# Minibinder mutations against a bacterial DUF3368 domain-containing protein

The target was a bacterial DUF3368 domain-containing protein.

Target sequence: MPDMISNTSCMIILDNINRLDILQKLYQTIHLTEEVAQEFGKPLANWMTVNVVEDKNYLRLLNASVDLGEASTIALAVQMPGDHVMILDDLKARKLAKQLDLKYTGLLGILLKAKQQNVIASVSDILAQFRQVNFRFSEKLEAEVLKLAGEL

Starting binder sequence: NRSVTPADERQFEAIVRRFEEAKGVDLEAARAAFQELNDFIFETEKAQRGNTTAATRRFKRRSLKGYFDMKDALQ

A model of the two together, with the target as the first chain:
Amino acid sequence: MPDMISNTSCMIILDNINRLDILQKLYQTIHLTEEVAQEFGKPLANWMTVNVVEDKNYLRLLNASVDLGEASTIALAVQMPGDHVMILDDLKARKLAKQLDLKYTGLLGILLKAKQQNVIASVSDILAQFRQVNFRFSEKLEAEVLKLAGEL
Amino acid sequence: NRSVTPADERQFEAIVRRFEEAKGVDLEAARAAFQELNDFIFETEKAQRGNTTAATRRFKRRSLKGYFDMKDALQ
């Protein structure tokens, strides 16, 4: 199982619907940077590990292209040994990660895995909860993920 | 996970030379050399990922310093 590195938006969105447990049940432990932890701004659960990005100049270089939380997530992925995957949804951050040959998934991919592992019963239900906190994907993306989940 | 090579060092030095020759004279050429350095840093990071030798770390620091020196010179 790869080491998972979470970005700020995934943390905030899941926290807003009280479903951070999805990450714990799928991955047991997740890694954050100090920068992501500061942006999240709430007490962290004991299954979340805060990591220091050591190459601050490389972080500065990345931050010229993407926001600080995302830049720090990518910088941590570069420095971590072994197999790891970032949670990134921002298009510019994903493009940079791909350029650097780094693996990533997104929040919809997490929901598909959670359904497949019986951590959640319904992707549609989680998407409805996102809408209640004013977060939504495009209708096309939601239809695609529901088809992959066997719910459409 | 490869170490820095003499070819890496020569390529870095060539990019710096092209920047120095162009700065203050040919802004488009100076910006092109800066973009070359940016691309070079990403390619060498990919090739050297996980390598912790002192020579490789020194080279990474040197190339990043070059990046910020060029960025400052272009402002």

All structures and binding effects described here were predicted, and none were measured.

1. Bearing lysine in place of Ile41 and histidine in place of Arg49, the binder was predicted to bind far less strongly. Ile41, in helix 2, had rested against the target's Leu61, while Arg49, in the following loop, had touched target Leu102 and hydrogen-bonded to the backbone of Leu100. The mutant could not be placed reliably, perhaps because lysine brought charge to a greasy contact or histidine lacked arginine's reach. The starting design remained the running best.

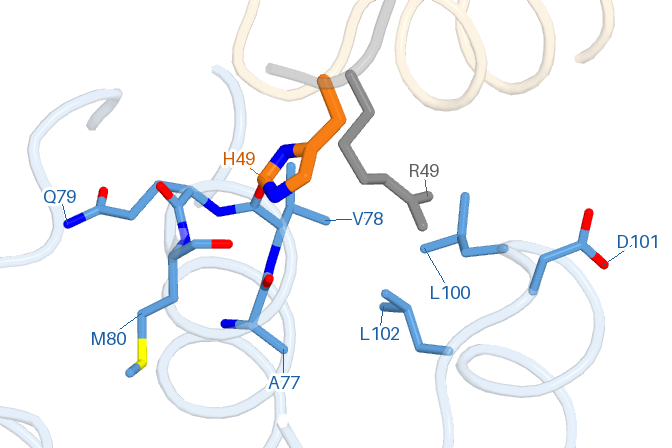
Histidine in place of binder Arg49 near target Val78, Leu100 and Leu102, with the old side chain gray, the new one orange and target residues blue. In every panel, a dashed line is a polar contact in that particular model; only those that persist from model to model count as bonds in the text.

2. Leucine in place of Arg62 and phenylalanine in place of Tyr67, both in binder helix 3, were modeled together and appeared to impair binding severely. Arg62 had made no lasting contact, and Tyr67 had leaned on the target's Leu61. No dependable complex emerged, which the old contacts do not readily explain, since phenylalanine keeps the aromatic ring.

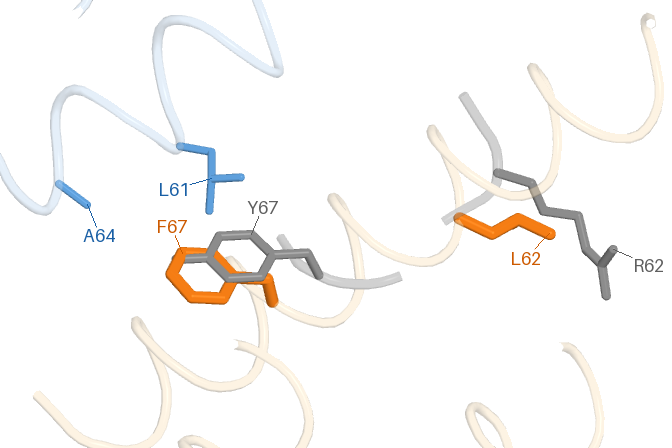
Phenylalanine in place of binder Tyr67 and leucine in place of Arg62, with target Leu61 and Ala64.

3. According to the prediction, the mutant with alanine in place of Ser3, aspartate in place of Glu45 and glutamate in place of Arg58 bound better than the running best. In helix 2, the shorter Asp45 still met target Tyr58 but gave up Val78, which the binder's Arg49 picked up. Binder Lys46 lost its salt bridge to target Asp101. Binder positions 3, in a loop, and 58, in helix 3, had no regular partner before or after. These contacts do not explain the gain, and all three mutations were carried forward.

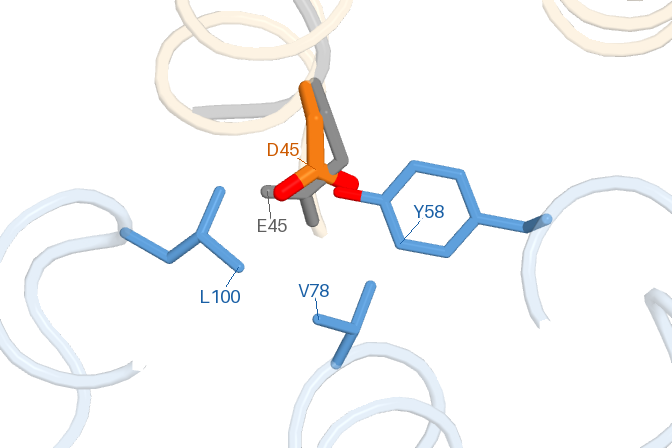
Aspartate in place of binder Glu45, with target Tyr58, Val78 and Leu100.

4. With tyrosine in place of Phe42, glutamate in place of Asp45 and alanine in place of Lys46, all in helix 2, predicted engagement of the target waned sharply. Phe42 had nestled among the target's Tyr58, Leu61, Leu62, Leu96, Gln99 and Leu100, and Lys46 had hydrogen-bonded to the backbone of target Gln99. The mutant's position was uncertain. Burying a hydroxyl among leucines may have been costly, as may removing the lysine side chain.

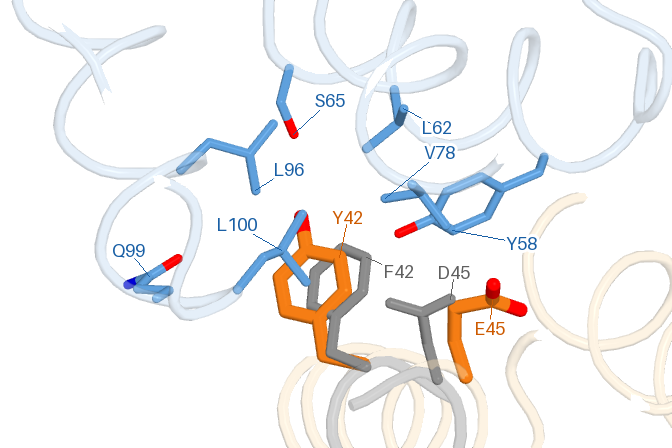
Tyrosine in place of binder Phe42 and glutamate in place of Asp45, with target Tyr58, Leu62, Val78 and Leu100.

5. For asparagine in place of Asp39, threonine in place of Lys46 and aspartate in place of Phe68, the computed consequence was a large loss of binding. Asp39, in helix 2, had only grazed target Gln99, whereas Phe68, in helix 3, had covered target Asn57, Arg60 and Leu61. No trustworthy arrangement was found. A small acid is plausibly a poor substitute for that ring, and threonine may have been too short for lysine's hydrogen bond.

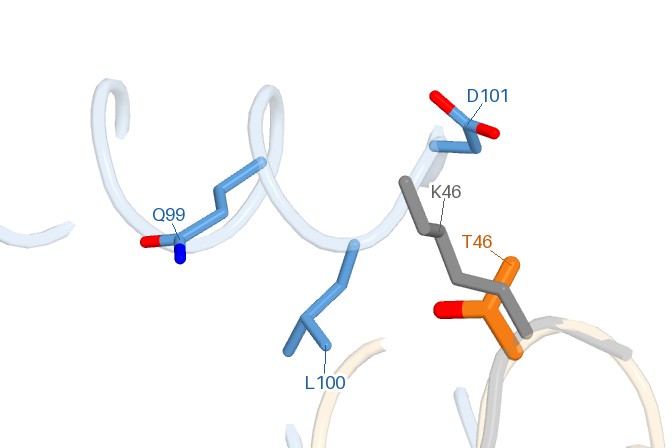
Threonine in place of binder Lys46, with target Gln99, Leu100 and Asp101.

6. Carrying arginine in place of Val25, leucine in place of Ala33 and isoleucine in place of Phe42, the binder was expected to bind much less strongly. Positions 25, in a loop, and 33, in helix 2, stayed out of the interface. Ile42 kept target Tyr58, Leu61, Gln99 and Leu100 but lost Leu62 and Leu96, while binder Asp45 gained a hydrogen bond to target Tyr58. Isoleucine branches close to the backbone and may have fitted this helical site poorly, though its effect was not isolated.

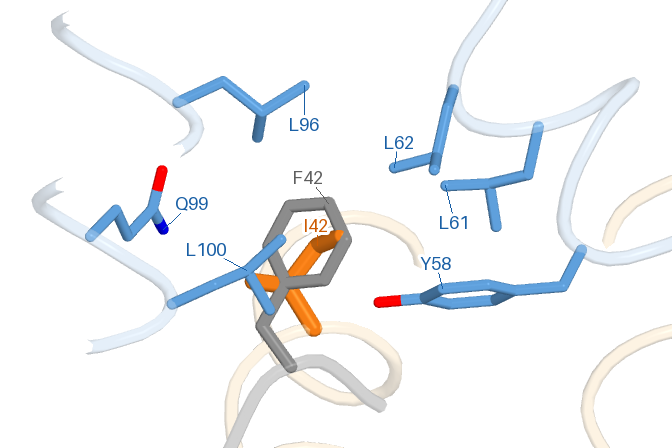
Isoleucine in place of binder Phe42, with target Tyr58, Leu61, Leu62, Leu96 and Leu100.

7. The model with leucine in place of Phe42, valine in place of Leu64 and histidine in place of Phe68 pointed to greatly impaired binding. Leu64, in helix 3, had lain against target Asn57 and Tyr58. Shrinking hydrophobic side chains on both contact helices may have removed too much packing, but the complex was too uncertain to show which mutation mattered.

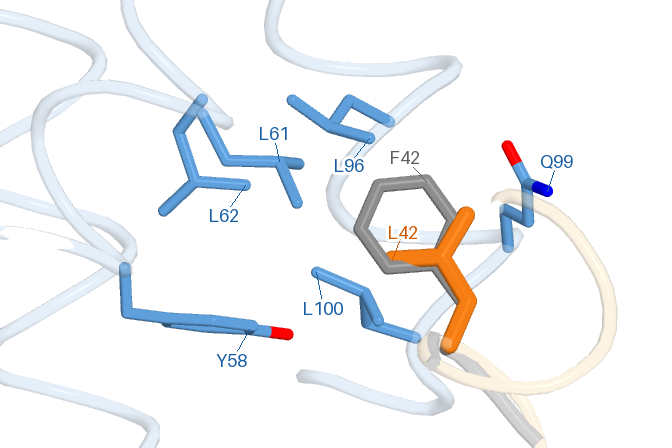
Leucine in place of binder Phe42, with target Tyr58, Leu61 and Leu100.

8. By the prediction, the mutant with lysine in place of Phe42, proline in place of Lys46 and phenylalanine in place of Tyr67 bound far worse than the running best. It found no clear seat on the target. Lys42 would push a charge into the leucine-rich patch, and proline could both distort helix 2 and remove the hydrogen bond to target Gln99.

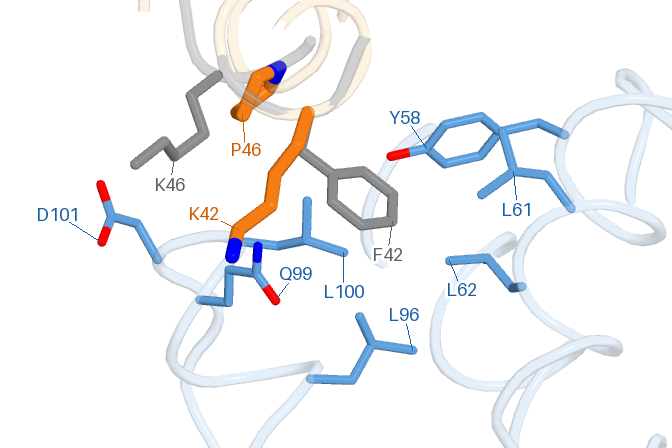
Lysine in place of binder Phe42 and proline in place of Lys46, with target Tyr58, Gln99, Leu100 and Asp101.

9. Modeled engagement by the mutant with leucine in place of Lys46 and tyrosine in place of Leu64 fell steeply. Its new contacts could not be established. Leucine's side chain cannot donate the hydrogen bond that target Gln99 had accepted, and tyrosine may have been too bulky beside target Asn57 and Tyr58.

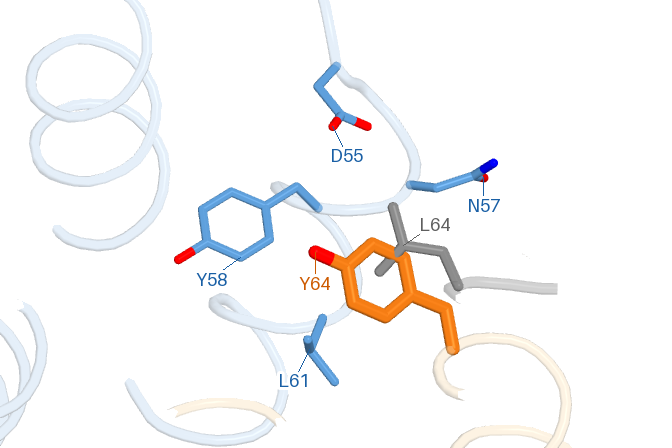
Tyrosine in place of binder Leu64, with target Asp55, Asn57, Tyr58 and Leu61.

10. Glutamate in place of Lys23 and alanine in place of Lys46 brought a large predicted loss in complex formation. The binder's placement became unreliable. Lys23, in a loop, had no consistent partner, whereas Lys46 had bonded to target Gln99 and lain along Leu100 and Asp101. That makes Ala46 the likelier cause, although the charge reversal at position 23 could have contributed.

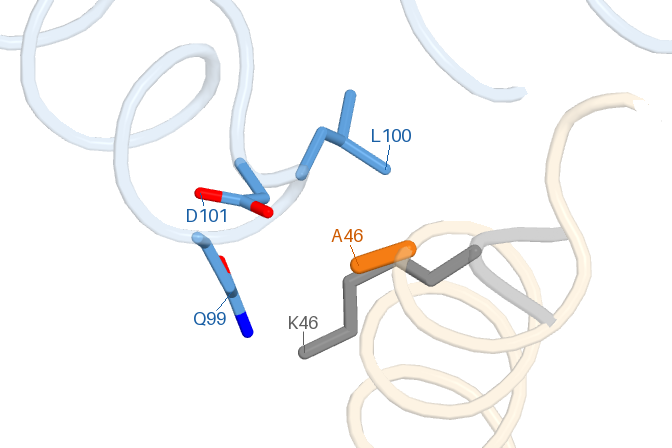
Alanine in place of binder Lys46, with target Gln99, Leu100 and Asp101.

11. Bearing phenylalanine in place of Arg49, isoleucine in place of Tyr67 and valine in place of Lys71, the binder was computed to bind far more weakly. Lys71, in helix 3, had merely brushed target Ala64. No convincing complex formed, so suspicion falls mainly on losing arginine's hydrogen bond to target Leu100 or tyrosine's ring against target Leu61.

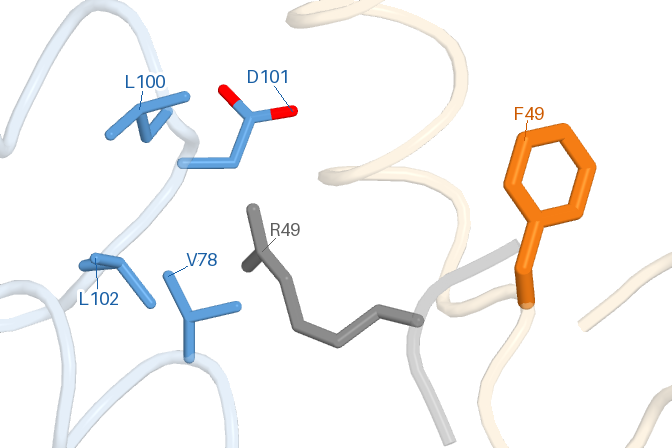
Phenylalanine in place of binder Arg49, with target Val78, Leu100 and Leu102.

12. Serine in place of Asp45, tyrosine in place of Arg49 and tryptophan in place of Lys60 appeared, when modeled, to impair binding heavily. Asp45 and Lys60 had both touched target Tyr58, and Lys60, in helix 3, had formed a salt bridge with target Asp55. The mutant's geometry was left unresolved, but stripping these charged side chains probably cost polar interactions around the hydrophobic patch.

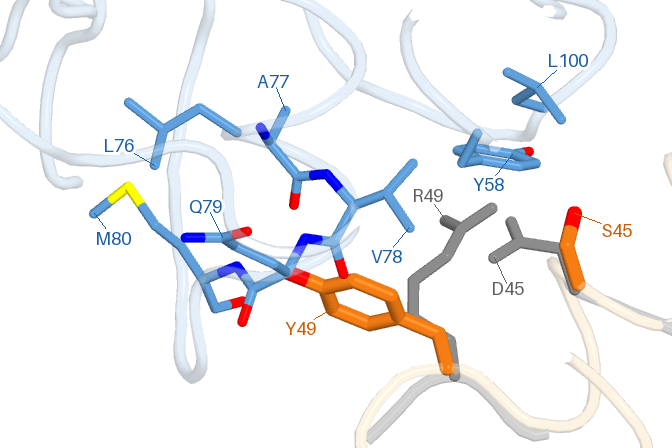
Tyrosine in place of binder Arg49 and serine in place of Asp45, with target Tyr58, Val78 and Leu100.

13. The prediction put the mutant with tryptophan in place of Ile41, valine in place of Tyr67 and aspartate in place of Phe68 far below the running best. All three original residues had touched target Leu61. The binder now sat differently, with Trp41 against target Asn134 and Arg136, Val67 just reaching Arg136, and Asp68 in a salt bridge with target Arg131. These contacts apparently could not replace the packing around Leu61.

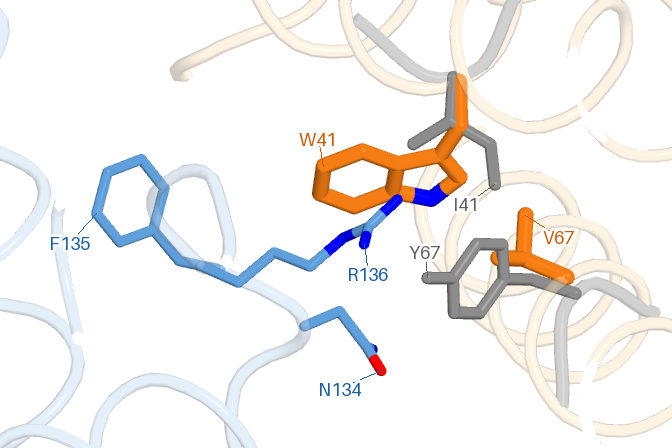
Tryptophan in place of binder Ile41 and valine in place of Tyr67, with target Asn134, Phe135 and Arg136.

14. With leucine in place of Phe42 and glutamate in place of Asp45, predicted engagement of the target intensified. Leu42 retained only target Tyr58 and Leu100, the restored Glu45 reached target Val78 as well as Tyr58, and binder Phe68 let go of target Leu61. Leucine and glutamate both suit helices, which may have helped, but neither can take the credit alone. Each had appeared in a much poorer mutant (7 and 4), so the accompanying mutations evidently mattered. Both were kept in the new running best.

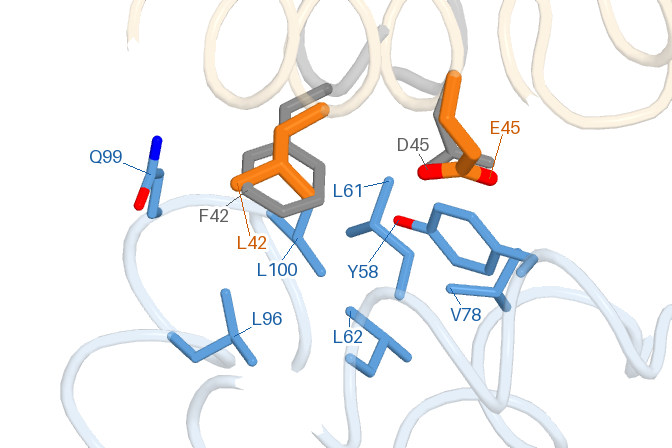
Leucine in place of binder Phe42 and glutamate in place of Asp45, with target Tyr58, Val78 and Leu100.

15. For methionine in place of Ile41 and tryptophan in place of Arg49, the modeled consequence was a large loss of binding. Ile41 had pressed against target Tyr58 and Leu61, and Arg49 had linked target Val78 with the backbone of Leu100. No binding mode could be assigned with confidence. A broad, rigid tryptophan probably could not copy arginine's reach, and flexible methionine may have fitted less snugly.

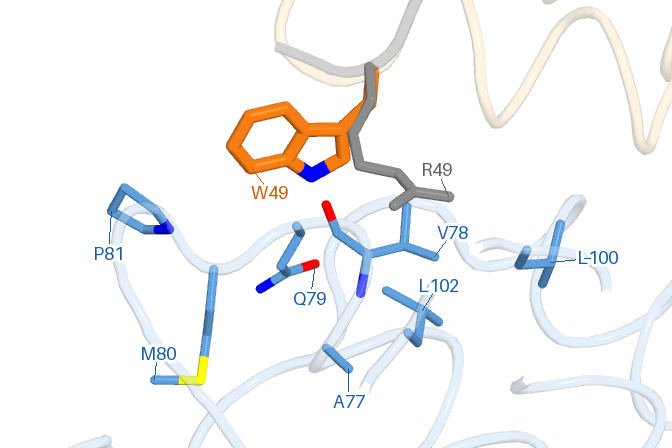
Tryptophan in place of binder Arg49, with target Val78, Met80, Leu100 and Leu102.

16. Given valine in place of Leu42 and lysine in place of Arg49, the binder was predicted to bind much less strongly. Even these conservative mutations left its position in doubt. Valine shares the early branching of the isoleucine tried at position 42, while lysine keeps arginine's charge but lacks its flat hydrogen-bonding head. Either difference could have been responsible.

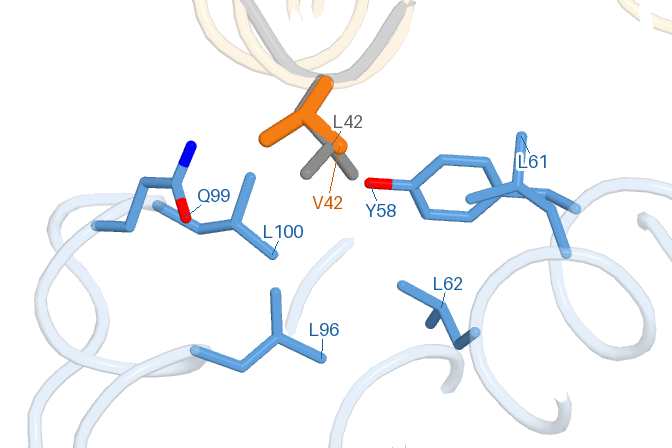
Valine in place of binder Leu42, with target Tyr58, Leu61 and Leu100.

17. Modeling arginine in place of Val25 and phenylalanine in place of Tyr67 suggested impaired binding. Position 25 remained clear of the interface and Phe67 still met target Leu61, but binder Ile41 lost contact with target Tyr58. The drop was smaller than in the other Phe67 mutants. Tyrosine's hydroxyl may help indirectly, although Arg25 could also be to blame.

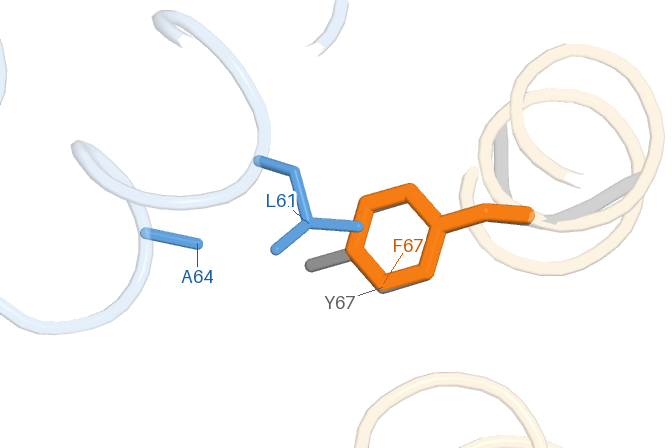
Phenylalanine in place of binder Tyr67, with target Leu61 and Ala64.

18. According to the prediction, the mutant with serine in place of Leu42, glutamine in place of Glu45 and histidine in place of Lys46 bound far worse than the running best. The binder shifted, and Ser42 only skimmed target Gln99, Leu100 and Asp101. New hydrogen bonds included Gln45 to target Tyr58 and His46 to target Asp101. However, binder Ile41 left target Tyr58 and Leu61, and Arg49 lost its bond to target Leu100. The added polar contacts seemingly did not make up for the lost packing.

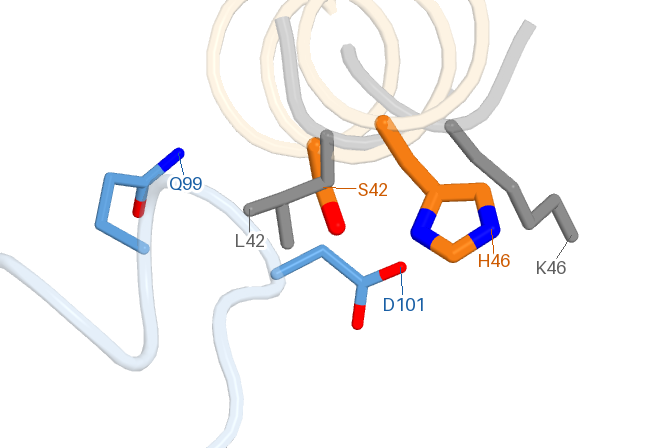
Serine in place of binder Leu42 and histidine in place of Lys46, with target Gln99 and Asp101.

19. Computed engagement by the mutant with threonine in place of Arg49 and phenylalanine in place of Leu64 waned greatly. The complex was again poorly defined. Threonine was probably too short to reach the backbone of target Leu100, and phenylalanine may have crowded the spot where Leu64 had met target Asn57, Tyr58 and Leu61.

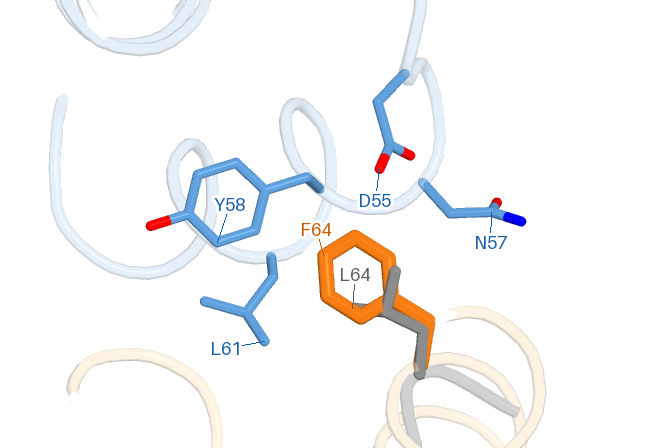
Phenylalanine in place of binder Leu64, with target Asp55, Asn57, Tyr58 and Leu61.

The best design overall was mutant 14, predicted to bind far better than the start, with a confidently modeled interface. It carried alanine in place of Ser3, leucine in place of Phe42 and glutamate in place of Arg58, while position 45 had returned to its original glutamate.

Final binder sequence: NRAVTPADERQFEAIVRRFEEAKGVDLEAARAAFQELNDFILETEKAQRGNTTAATREFKRRSLKGYFDMKDALQ

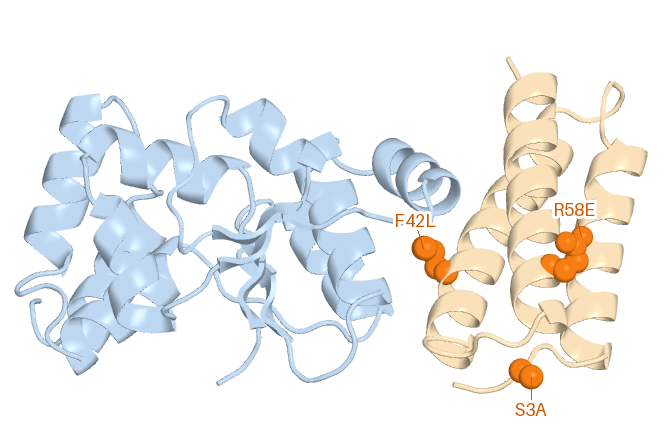
The final complex, with the target pale blue, the binder pale orange and side chains that differ from the start as orange spheres.

The predictions favor a binder that covers the target's Tyr58, Leu61 and Leu100 with hydrophobic side chains from two helices. On helix 2, Ile41 met target Tyr58 and Leu61, and Leu42 met target Tyr58 and Leu100. Phenylalanine also served at position 42, but its wider contacts were not required. On helix 3, the favored set was leucine at 64 against target Asn57, Tyr58 and Leu61, tyrosine at 67 against target Leu61, and phenylalanine at 68 against target Asn57 and Arg60.

Around that patch, the predictions favor long, charged side chains. Binder Lys46 bonded to the backbone of target Gln99 and, in the final design, formed a salt bridge with Asp101. Binder Arg49 lay against target Val78 and bonded to the backbone of Leu100. Position 45 accepted either acid, with glutamate spanning target Tyr58 and Val78.

Every mutant that replaced Ile41, Lys46, Arg49, Leu64 or Phe68 was predicted to bind far worse, as was every one with a polar, charged or beta-branched residue at position 42. Because mutations always came in groups, these trends do not prove the role of any single residue. They do suggest keeping the side chains that reach the target's backbone, and avoiding charge or added bulk in the hydrophobic center.